# Reading a nanobody interface on a Treponema HPt domain

The target is an HPt domain-containing protein from Treponema pedis, possibly just one domain of it. The site is almost entirely helical and mixes hydrophobic, polar and charged side chains.

Target sequence: MNEPDMLNKNEAIERLGGDEEIYLELLKTFLDVYKNDEKEAAALKFLLQGSAEKIIEDTEVCENVRKEAHKIKGAAYTVGANLLGHAALAIEAFFKDGNTSFNEESSDRLQSLLKEFSDIYEKTIMEIAKCIS

Starting nanobody (VHH): QVQLQESGGGLVQAGGSLRLSCKASGITFSDALVTWYRQAPGKERELVALIFFEDYTLTVDSVKGRFTISRDNVQNTVYLEMNNLKPEDTAVYYCNAYVYESDAEYWGQGTQVTVSS

Predicted complex (target, then binder):
Amino acid sequence: MNEPDMLNKNEAIERLGGDEEIYLELLKTFLDVYKNDEKEAAALKFLLQGSAEKIIEDTEVCENVRKEAHKIKGAAYTVGANLLGHAALAIEAFFKDGNTSFNEESSDRLQSLLKEFSDIYEKTIMEIAKCIS
Amino acid sequence: QVQLQESGGGLVQAGGSLRLSCKASGITFSDALVTWYRQAPGKERELVALIFFEDYTLTVDSVKGRFTISRDNVQNTVYLEMNNLKPEDTAVYYCNAYVYESDAEYWGQGTQVTVSS
């Protein structure tokens, strides 16, 4: 495989009973939530553009980031964006393990997870846009 | 052992309403794609509505505006609110759950919905 598949379409369509029209509606829904919901867009912004240091400074931001990672994980797997789902899972798990005592090593790890997530997210959105257009 | 139990079906007159429930044990619905399907006599099973992680929902055109899917994570239950029911909605309604982490699919036994004209 010369480039990893951002979107495992056939797998996702099969889980929907083979309904390609429903799959296209799922892809549109995936995009529209983050364009039209200021709260969801703000939470996503921390995942895409936030610094680990700023996130771990605020317990409320940590919880919001964890909750958003959980949502994206499920949505990503549903549409067949398995790499994005894995990246979101890793961020969710970072906060779920009771990781409220942060140091430089854990901050660096979170920053690496955020970078990987944002790269995969961008590629995934581009692939979804191709499927809809 | 995983079980999906549908309830809330029955006989209703056209224009009426029903609420179907699907309660899970052995899995957690917040980790799953949950879908309602229906199968009318002599027809193939068709997707009706789905809810995927948290608040993302979708309903098919034939029931859009009439059916609403929702989830209660505390009760580990998914609902299908069916309003303005029509005779063509008569079918056995099935709950389906796909659990991402185990790559496993589960079906309920179905609940009959009959809409009389």

All structures and binding effects here are computed predictions, not measurements. Numbering is sequential along each chain, rather than by an antibody scheme. Every substitution is on the binder, and each mutant is built from and compared with the template, meaning the best design so far.

## 1. Leu33Phe, Phe52His

Leu33Phe and Phe52His on the binder: predicted binding goes down versus the template. In CDR1, Phe33 keeps target Thr78 and adds Leu16. In CDR2, Phe52 had covered target Leu26, Thr29, Ala75 and Thr78, while the smaller, more polar histidine holds only Leu26. That lost coverage may outweigh the gain.

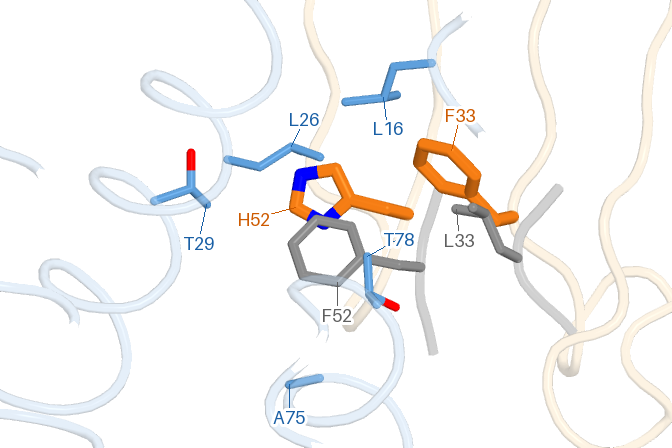
Phe52His and Leu33Phe near target Leu16, Leu26, Thr29 and Thr78, with old side chains gray, new ones orange and target residues blue. Throughout, dashed lines are the polar contacts of just the one model drawn; the description keeps to bonds found in a majority of the models.

## 2. Leu33Val, Leu58Gln, Tyr100Arg

Against the template, Leu33Val, Leu58Gln and Tyr100Arg likely lose heavily on binding. The mutant cannot be placed reliably, so its contacts are unknown. Previously, Leu33 touched target Thr78, CDR2's Leu58 met Glu25 and Leu26, and CDR3's Tyr100 lay against Gly74 and Tyr77 while hydrogen bonding to Thr78.

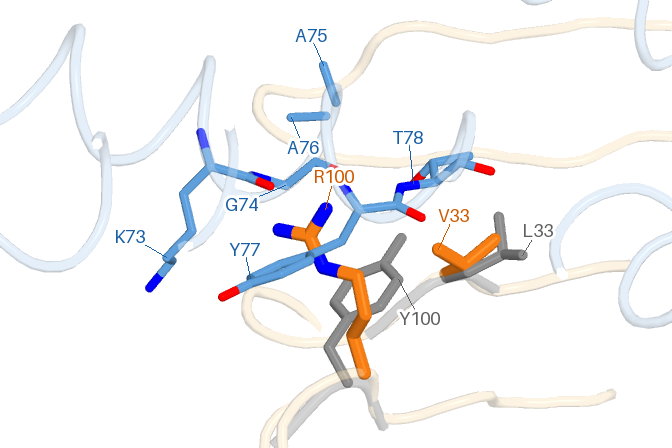
Tyr100Arg and Leu33Val, overlaid on the earlier pose, near target Gly74, Tyr77 and Thr78.

## 3. Phe53Ala, Glu54Val, Tyr100Pro

For Phe53Ala, Glu54Val and Tyr100Pro, the predicted effect on binding is about neutral. CDR2 positions 53 and 54 had only grazed the target; now Ala53 meets its Ala75 and Val54 its Lys71. Pro100 retains target Tyr77 but loses Gly74 and the Thr78 hydrogen bond. Gains and losses may cancel.

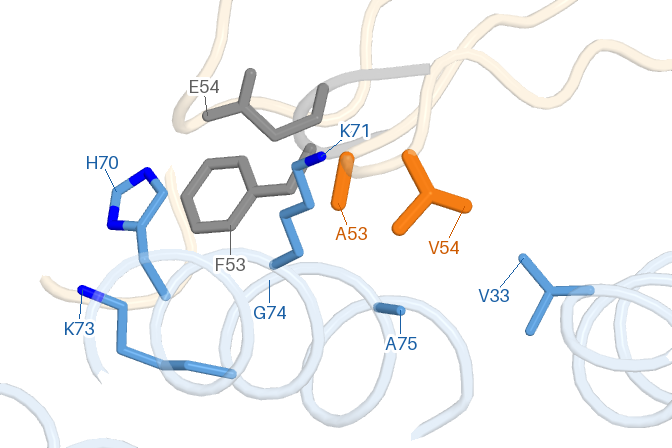
Phe53Ala and Glu54Val near target His70, Lys71 and Ala75.

## 4. Glu54Lys, Tyr56Lys

With Glu54Lys and Tyr56Lys, predicted binding goes up. Previously peripheral, position 54 now reaches target Val33 and forms a salt bridge with Glu40, plausibly offsetting the nearby like charge of Lys71. CDR2 position 56 moves from target Val33 to Thr29.

Elsewhere, framework Tyr37 gains a hydrogen bond to the target's Gly17 backbone, Leu50 picks up Ile22, and Phe52 releases Ala75 and Thr78. Both lysines carry forward, though their contributions cannot be separated.

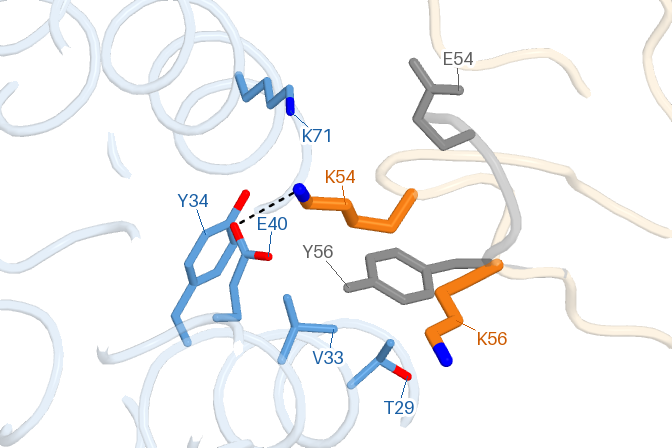
Glu54Lys and Tyr56Lys near target Thr29, Val33, Glu40 and Lys71, with the old binder overlaid on the new pose.

## 5. Leu33Lys, Leu50Lys

Compared with the template, Leu33Lys and Leu50Lys likely bind far more weakly. No dependable pose emerges. Leu33 had skimmed target Leu16, and CDR2's Leu50 rested against Ile22. Burying charges on that greasy surface is a plausible cost.

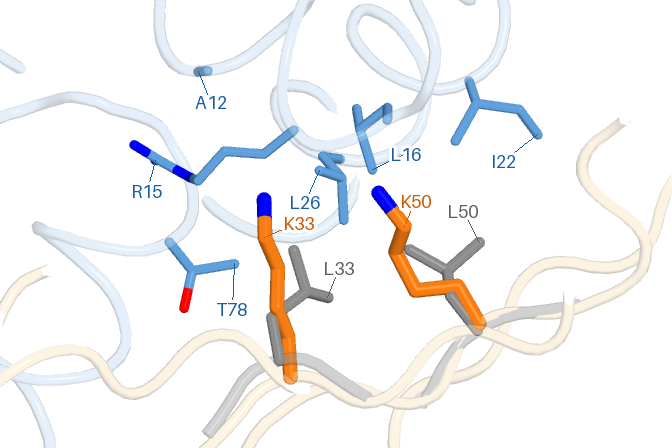
Leu50Lys and Leu33Lys, overlaid on the earlier pose, near target Leu16, Ile22 and Leu26.

## 6. Phe52Leu, Phe53Leu, Lys54Leu

Phe52Leu, Phe53Leu and Lys54Leu are predicted to be very unfavorable for binding. Leu52 keeps target Leu26 and Thr29. Phe53, however, now spans target Thr29, Phe30, Ala75 and Thr78 in the template, and leucine reaches only Gly74. Leu54 touches target Val33 and Lys71 but cannot form the Glu40 salt bridge. Hydrophobicity alone does not seem to replace shape and charge.

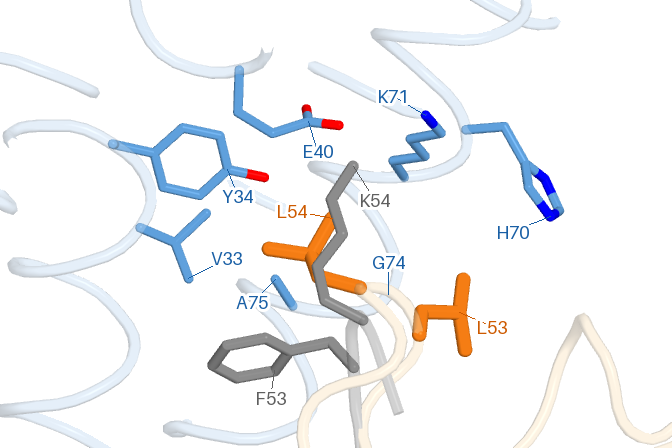
Phe53Leu and Lys54Leu near target Val33, Glu40, Lys71 and Gly74.

## 7. Phe52Tyr

Phe52Tyr alone takes predicted binding down. The ring still meets target Leu26 and Thr29, and it adds a hydrogen bond to Thr29. Framework Leu47 gains target Ile22, but Tyr37 loses its packing with Gly17 and Leu58 leaves Leu26. Accommodating the hydroxyl may disturb the fit more than the new bond repays.

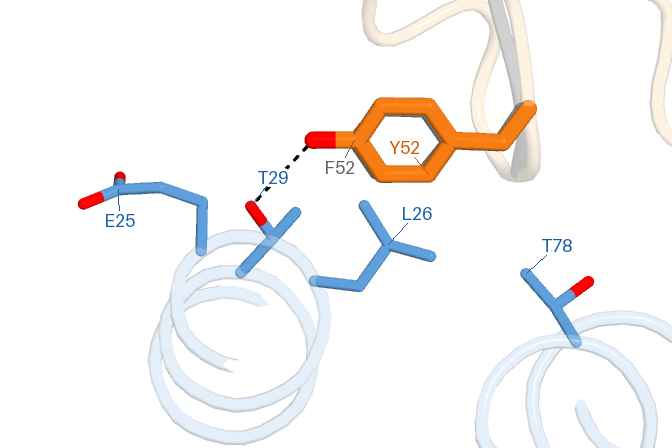
Phe52Tyr near target Leu26 and Thr29.

## 8. Asp31Asn, Phe53Leu

Against the template, Asp31Asn and Phe53Leu likely lose by a wide margin on binding. CDR1's Asp31 had hydrogen bonded to target His70, whereas asparagine only brushes Lys71. Leu53 keeps target Phe30 and Ala75 but drops Thr29 and Thr78, suggesting it underfills the ring's space. The binder also loses its hold on target Gly17.

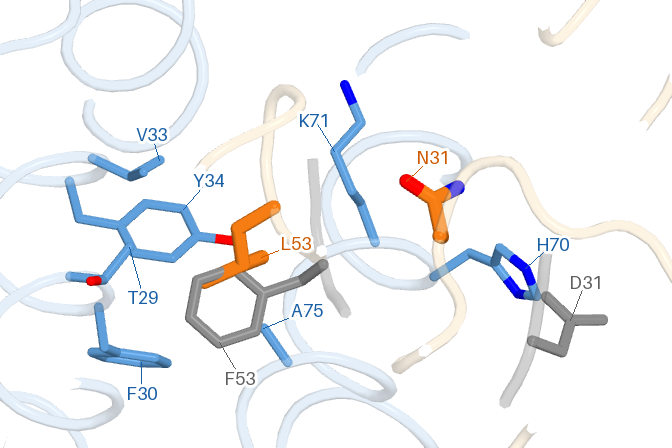
Phe53Leu and Asp31Asn near target Thr29, Phe30, His70 and Ala75.

## 9. Asp31Asn, Leu50Gly

The predicted effect of Asp31Asn and Leu50Gly is strongly unfavorable. Again the hydrogen bond to target His70 disappears. Gly50 has no side chain to cover target Ile22 and makes no lasting contact, probably leaving a gap. Either substitution could be responsible.

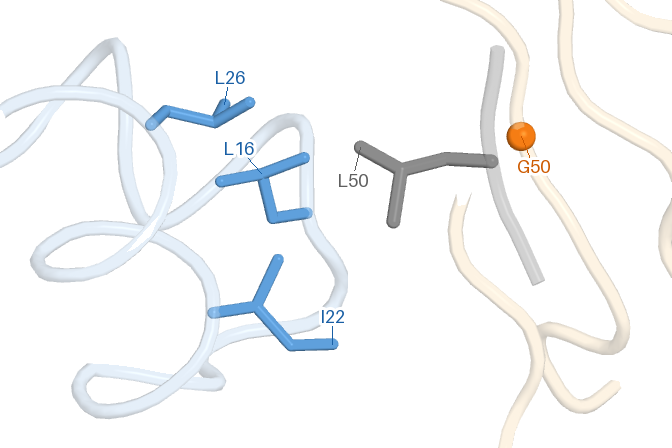
Leu50Gly near target Leu16, Ile22 and Leu26.

## 10. Tyr100Pro

Tyr100Pro on its own sends predicted binding up. Proline keeps target Gly74 and Tyr77, and this template's tyrosine already lacked the Thr78 hydrogen bond. Leu33 regains target Thr78, while Glu101 loses packing with Lys73. Proline may fit more compactly or stiffen CDR3, though the contacts do not settle this. Pro100 joins the template.

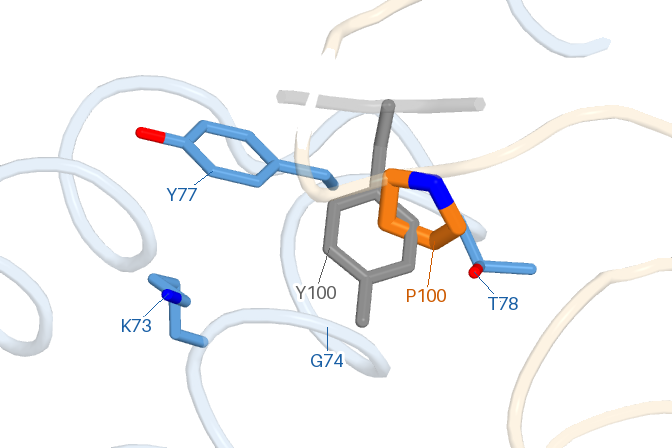
Tyr100Pro near target Gly74, Tyr77 and Thr78.

## 11. Phe52Asp, Tyr98Trp, Glu101Asp

Relative to the template, Phe52Asp, Tyr98Trp and Glu101Asp likely suffer a large loss in binding. Asp52 abandons target Leu26 and scarcely reaches Thr29. In CDR3, Trp98 keeps target Arg15 and adds Tyr77 and Thr78, while Asp101 retains the Lys73 salt bridge but loses a His70 hydrogen bond. A carboxylate beside a hydrophobic patch is the leading suspect.

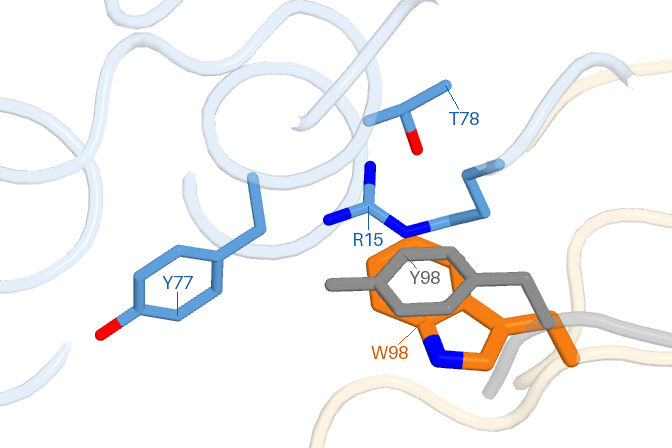
Tyr98Trp near target Arg15, Tyr77 and Thr78.

## 12. Leu50Met, Phe52Gln

Leu50Met with Phe52Gln is predicted to be highly unfavorable for binding. Met50 shifts from target Ile22 to Leu26. Gln52 still touches target Leu26 and Thr29, but a polar amide probably covers them less well than a phenyl ring. Binder Asp103 gains a salt bridge with target Arg15, while Tyr37 loses its Gly17 hydrogen bond and Leu47 leaves Leu16.

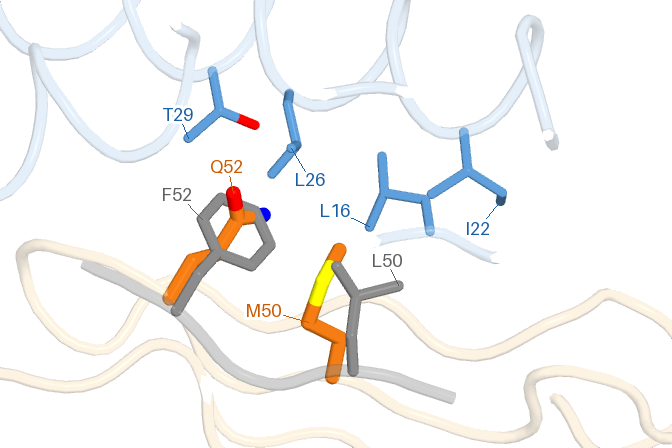
Phe52Gln and Leu50Met near target Ile22, Leu26 and Thr29.

## 13. Leu58Ile, Glu101Asp, Glu105Gln

With Leu58Ile, Glu101Asp and Glu105Gln, predicted binding rises. Leu58 touched only target Glu25, while isoleucine also reaches Ile22 and Leu26, so its branching may suit that patch. Asp101 keeps the salt bridge to target Lys73 without the His70 hydrogen bond. CDR3 position 105 goes from grazing target Arg15 to resting against it. All three enter the template, with the credit unresolved.

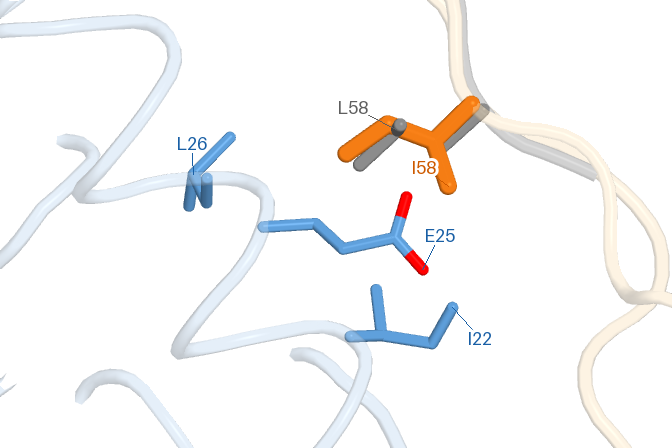
Leu58Ile near target Ile22, Glu25 and Leu26.

## 14. Phe52Thr, Lys56Met, Pro100Met

Against the template, Phe52Thr, Lys56Met and Pro100Met likely lose substantially on binding. Thr52 keeps target Leu26 but not Thr29, Met56 keeps Thr29 but not Val33, and Met100 keeps Tyr77 but not Gly74. Thinner coverage across the site is a reasonable explanation.

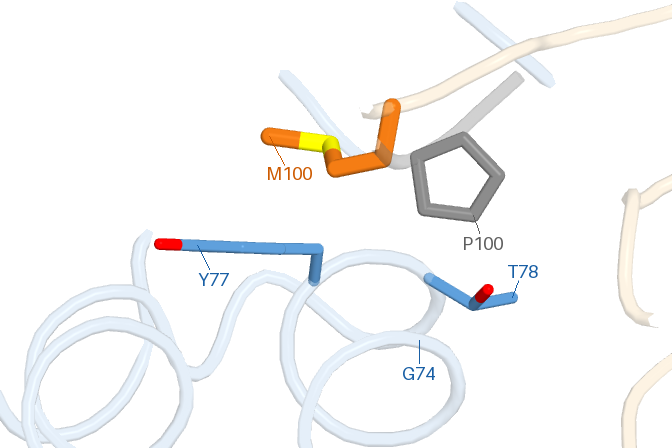
Pro100Met near target Gly74, Tyr77 and Thr78.

## 15. Leu50Met, Pro100Tyr

Leu50Met and Pro100Tyr are predicted to be unfavorable for binding. Met50 adds target Leu16 and Leu26 to Ile22, and Tyr100 keeps Gly74 and Tyr77 while hydrogen bonding to Thr78. These gains do not explain the result. Possible costs lie elsewhere: Phe53 loses target Val79, and Asp103 approaches the like-charged target Glu11. The direction agrees with mutant 10's preference for proline.

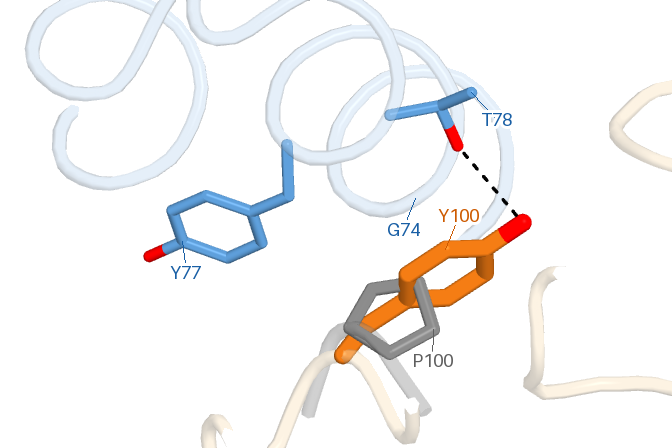
Pro100Tyr near target Gly74, Tyr77 and Thr78.

## 16. Phe53Tyr, Asp101Ile

With Phe53Tyr and Asp101Ile, predicted binding falls. Phe53 had nestled among target Thr29, Phe30, Val33, Tyr34, Ala75, Thr78 and Val79. Tyrosine meets only Gly74 and Ala75, perhaps because its hydroxyl does not fit the pocket, and Phe52 takes over some of that surface. Ile101 touches target Lys73 but forfeits the salt bridge.

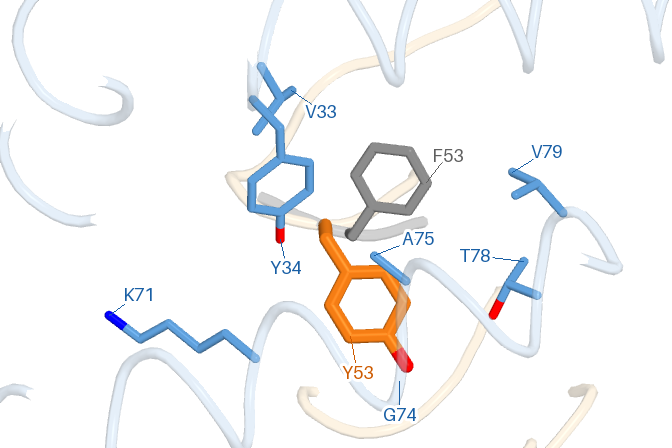
Phe53Tyr near target Val33, Tyr34, Gly74, Ala75 and Val79.

## What this target wants from a binder

The best design is mutant 13, carrying Glu54Lys, Tyr56Lys, Leu58Ile, Tyr100Pro, Glu101Asp and Glu105Gln. It is predicted to bind far better than the start, with a confidently modelled interface.

Final sequence: QVQLQESGGGLVQAGGSLRLSCKASGITFSDALVTWYRQAPGKERELVALIFFKDKTITVDSVKGRFTISRDNVQNTVYLEMNNLKPEDTAVYYCNAYVPDSDAQYWGQGTQVTVSS

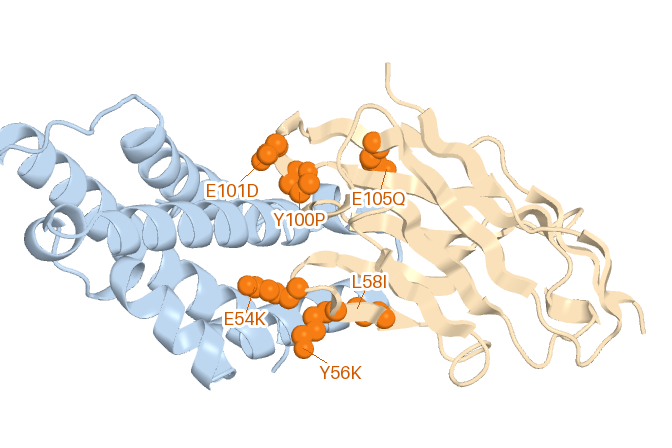
The final complex, with the target pale blue, the binder pale orange and side chains that differ from the start as orange spheres.

The predictions favor a hydrophobic center built on CDR2. Binder Phe52 covers target Leu26 and Thr29, and Phe53 fills the pocket around Phe30, Ala75 and Val79. Aliphatic Leu47, Leu50 and Ile58 surround target Ile22, while Leu33 meets Thr78. At binder position 100, proline is preferred to tyrosine against target Gly74 and Tyr77.

Around that center, they favor matched polar partners: binder Lys54 with target Glu40, Asp101 with Lys73, Asp31 with His70, and Tyr37 with the backbone of Arg15 and Gly17. Binder Lys56 lies along target Thr29 and Val33, and Tyr98 and Gln105 rest against Arg15.

They argue against replacing Phe52 or a well-seated Phe53, even with tyrosine, against charges or gaps in the hydrophobic patch, and against removing those polar pairs. Only Phe52Tyr and Tyr100Pro are tested alone, so the other preferences are inferred from combinations and contacts.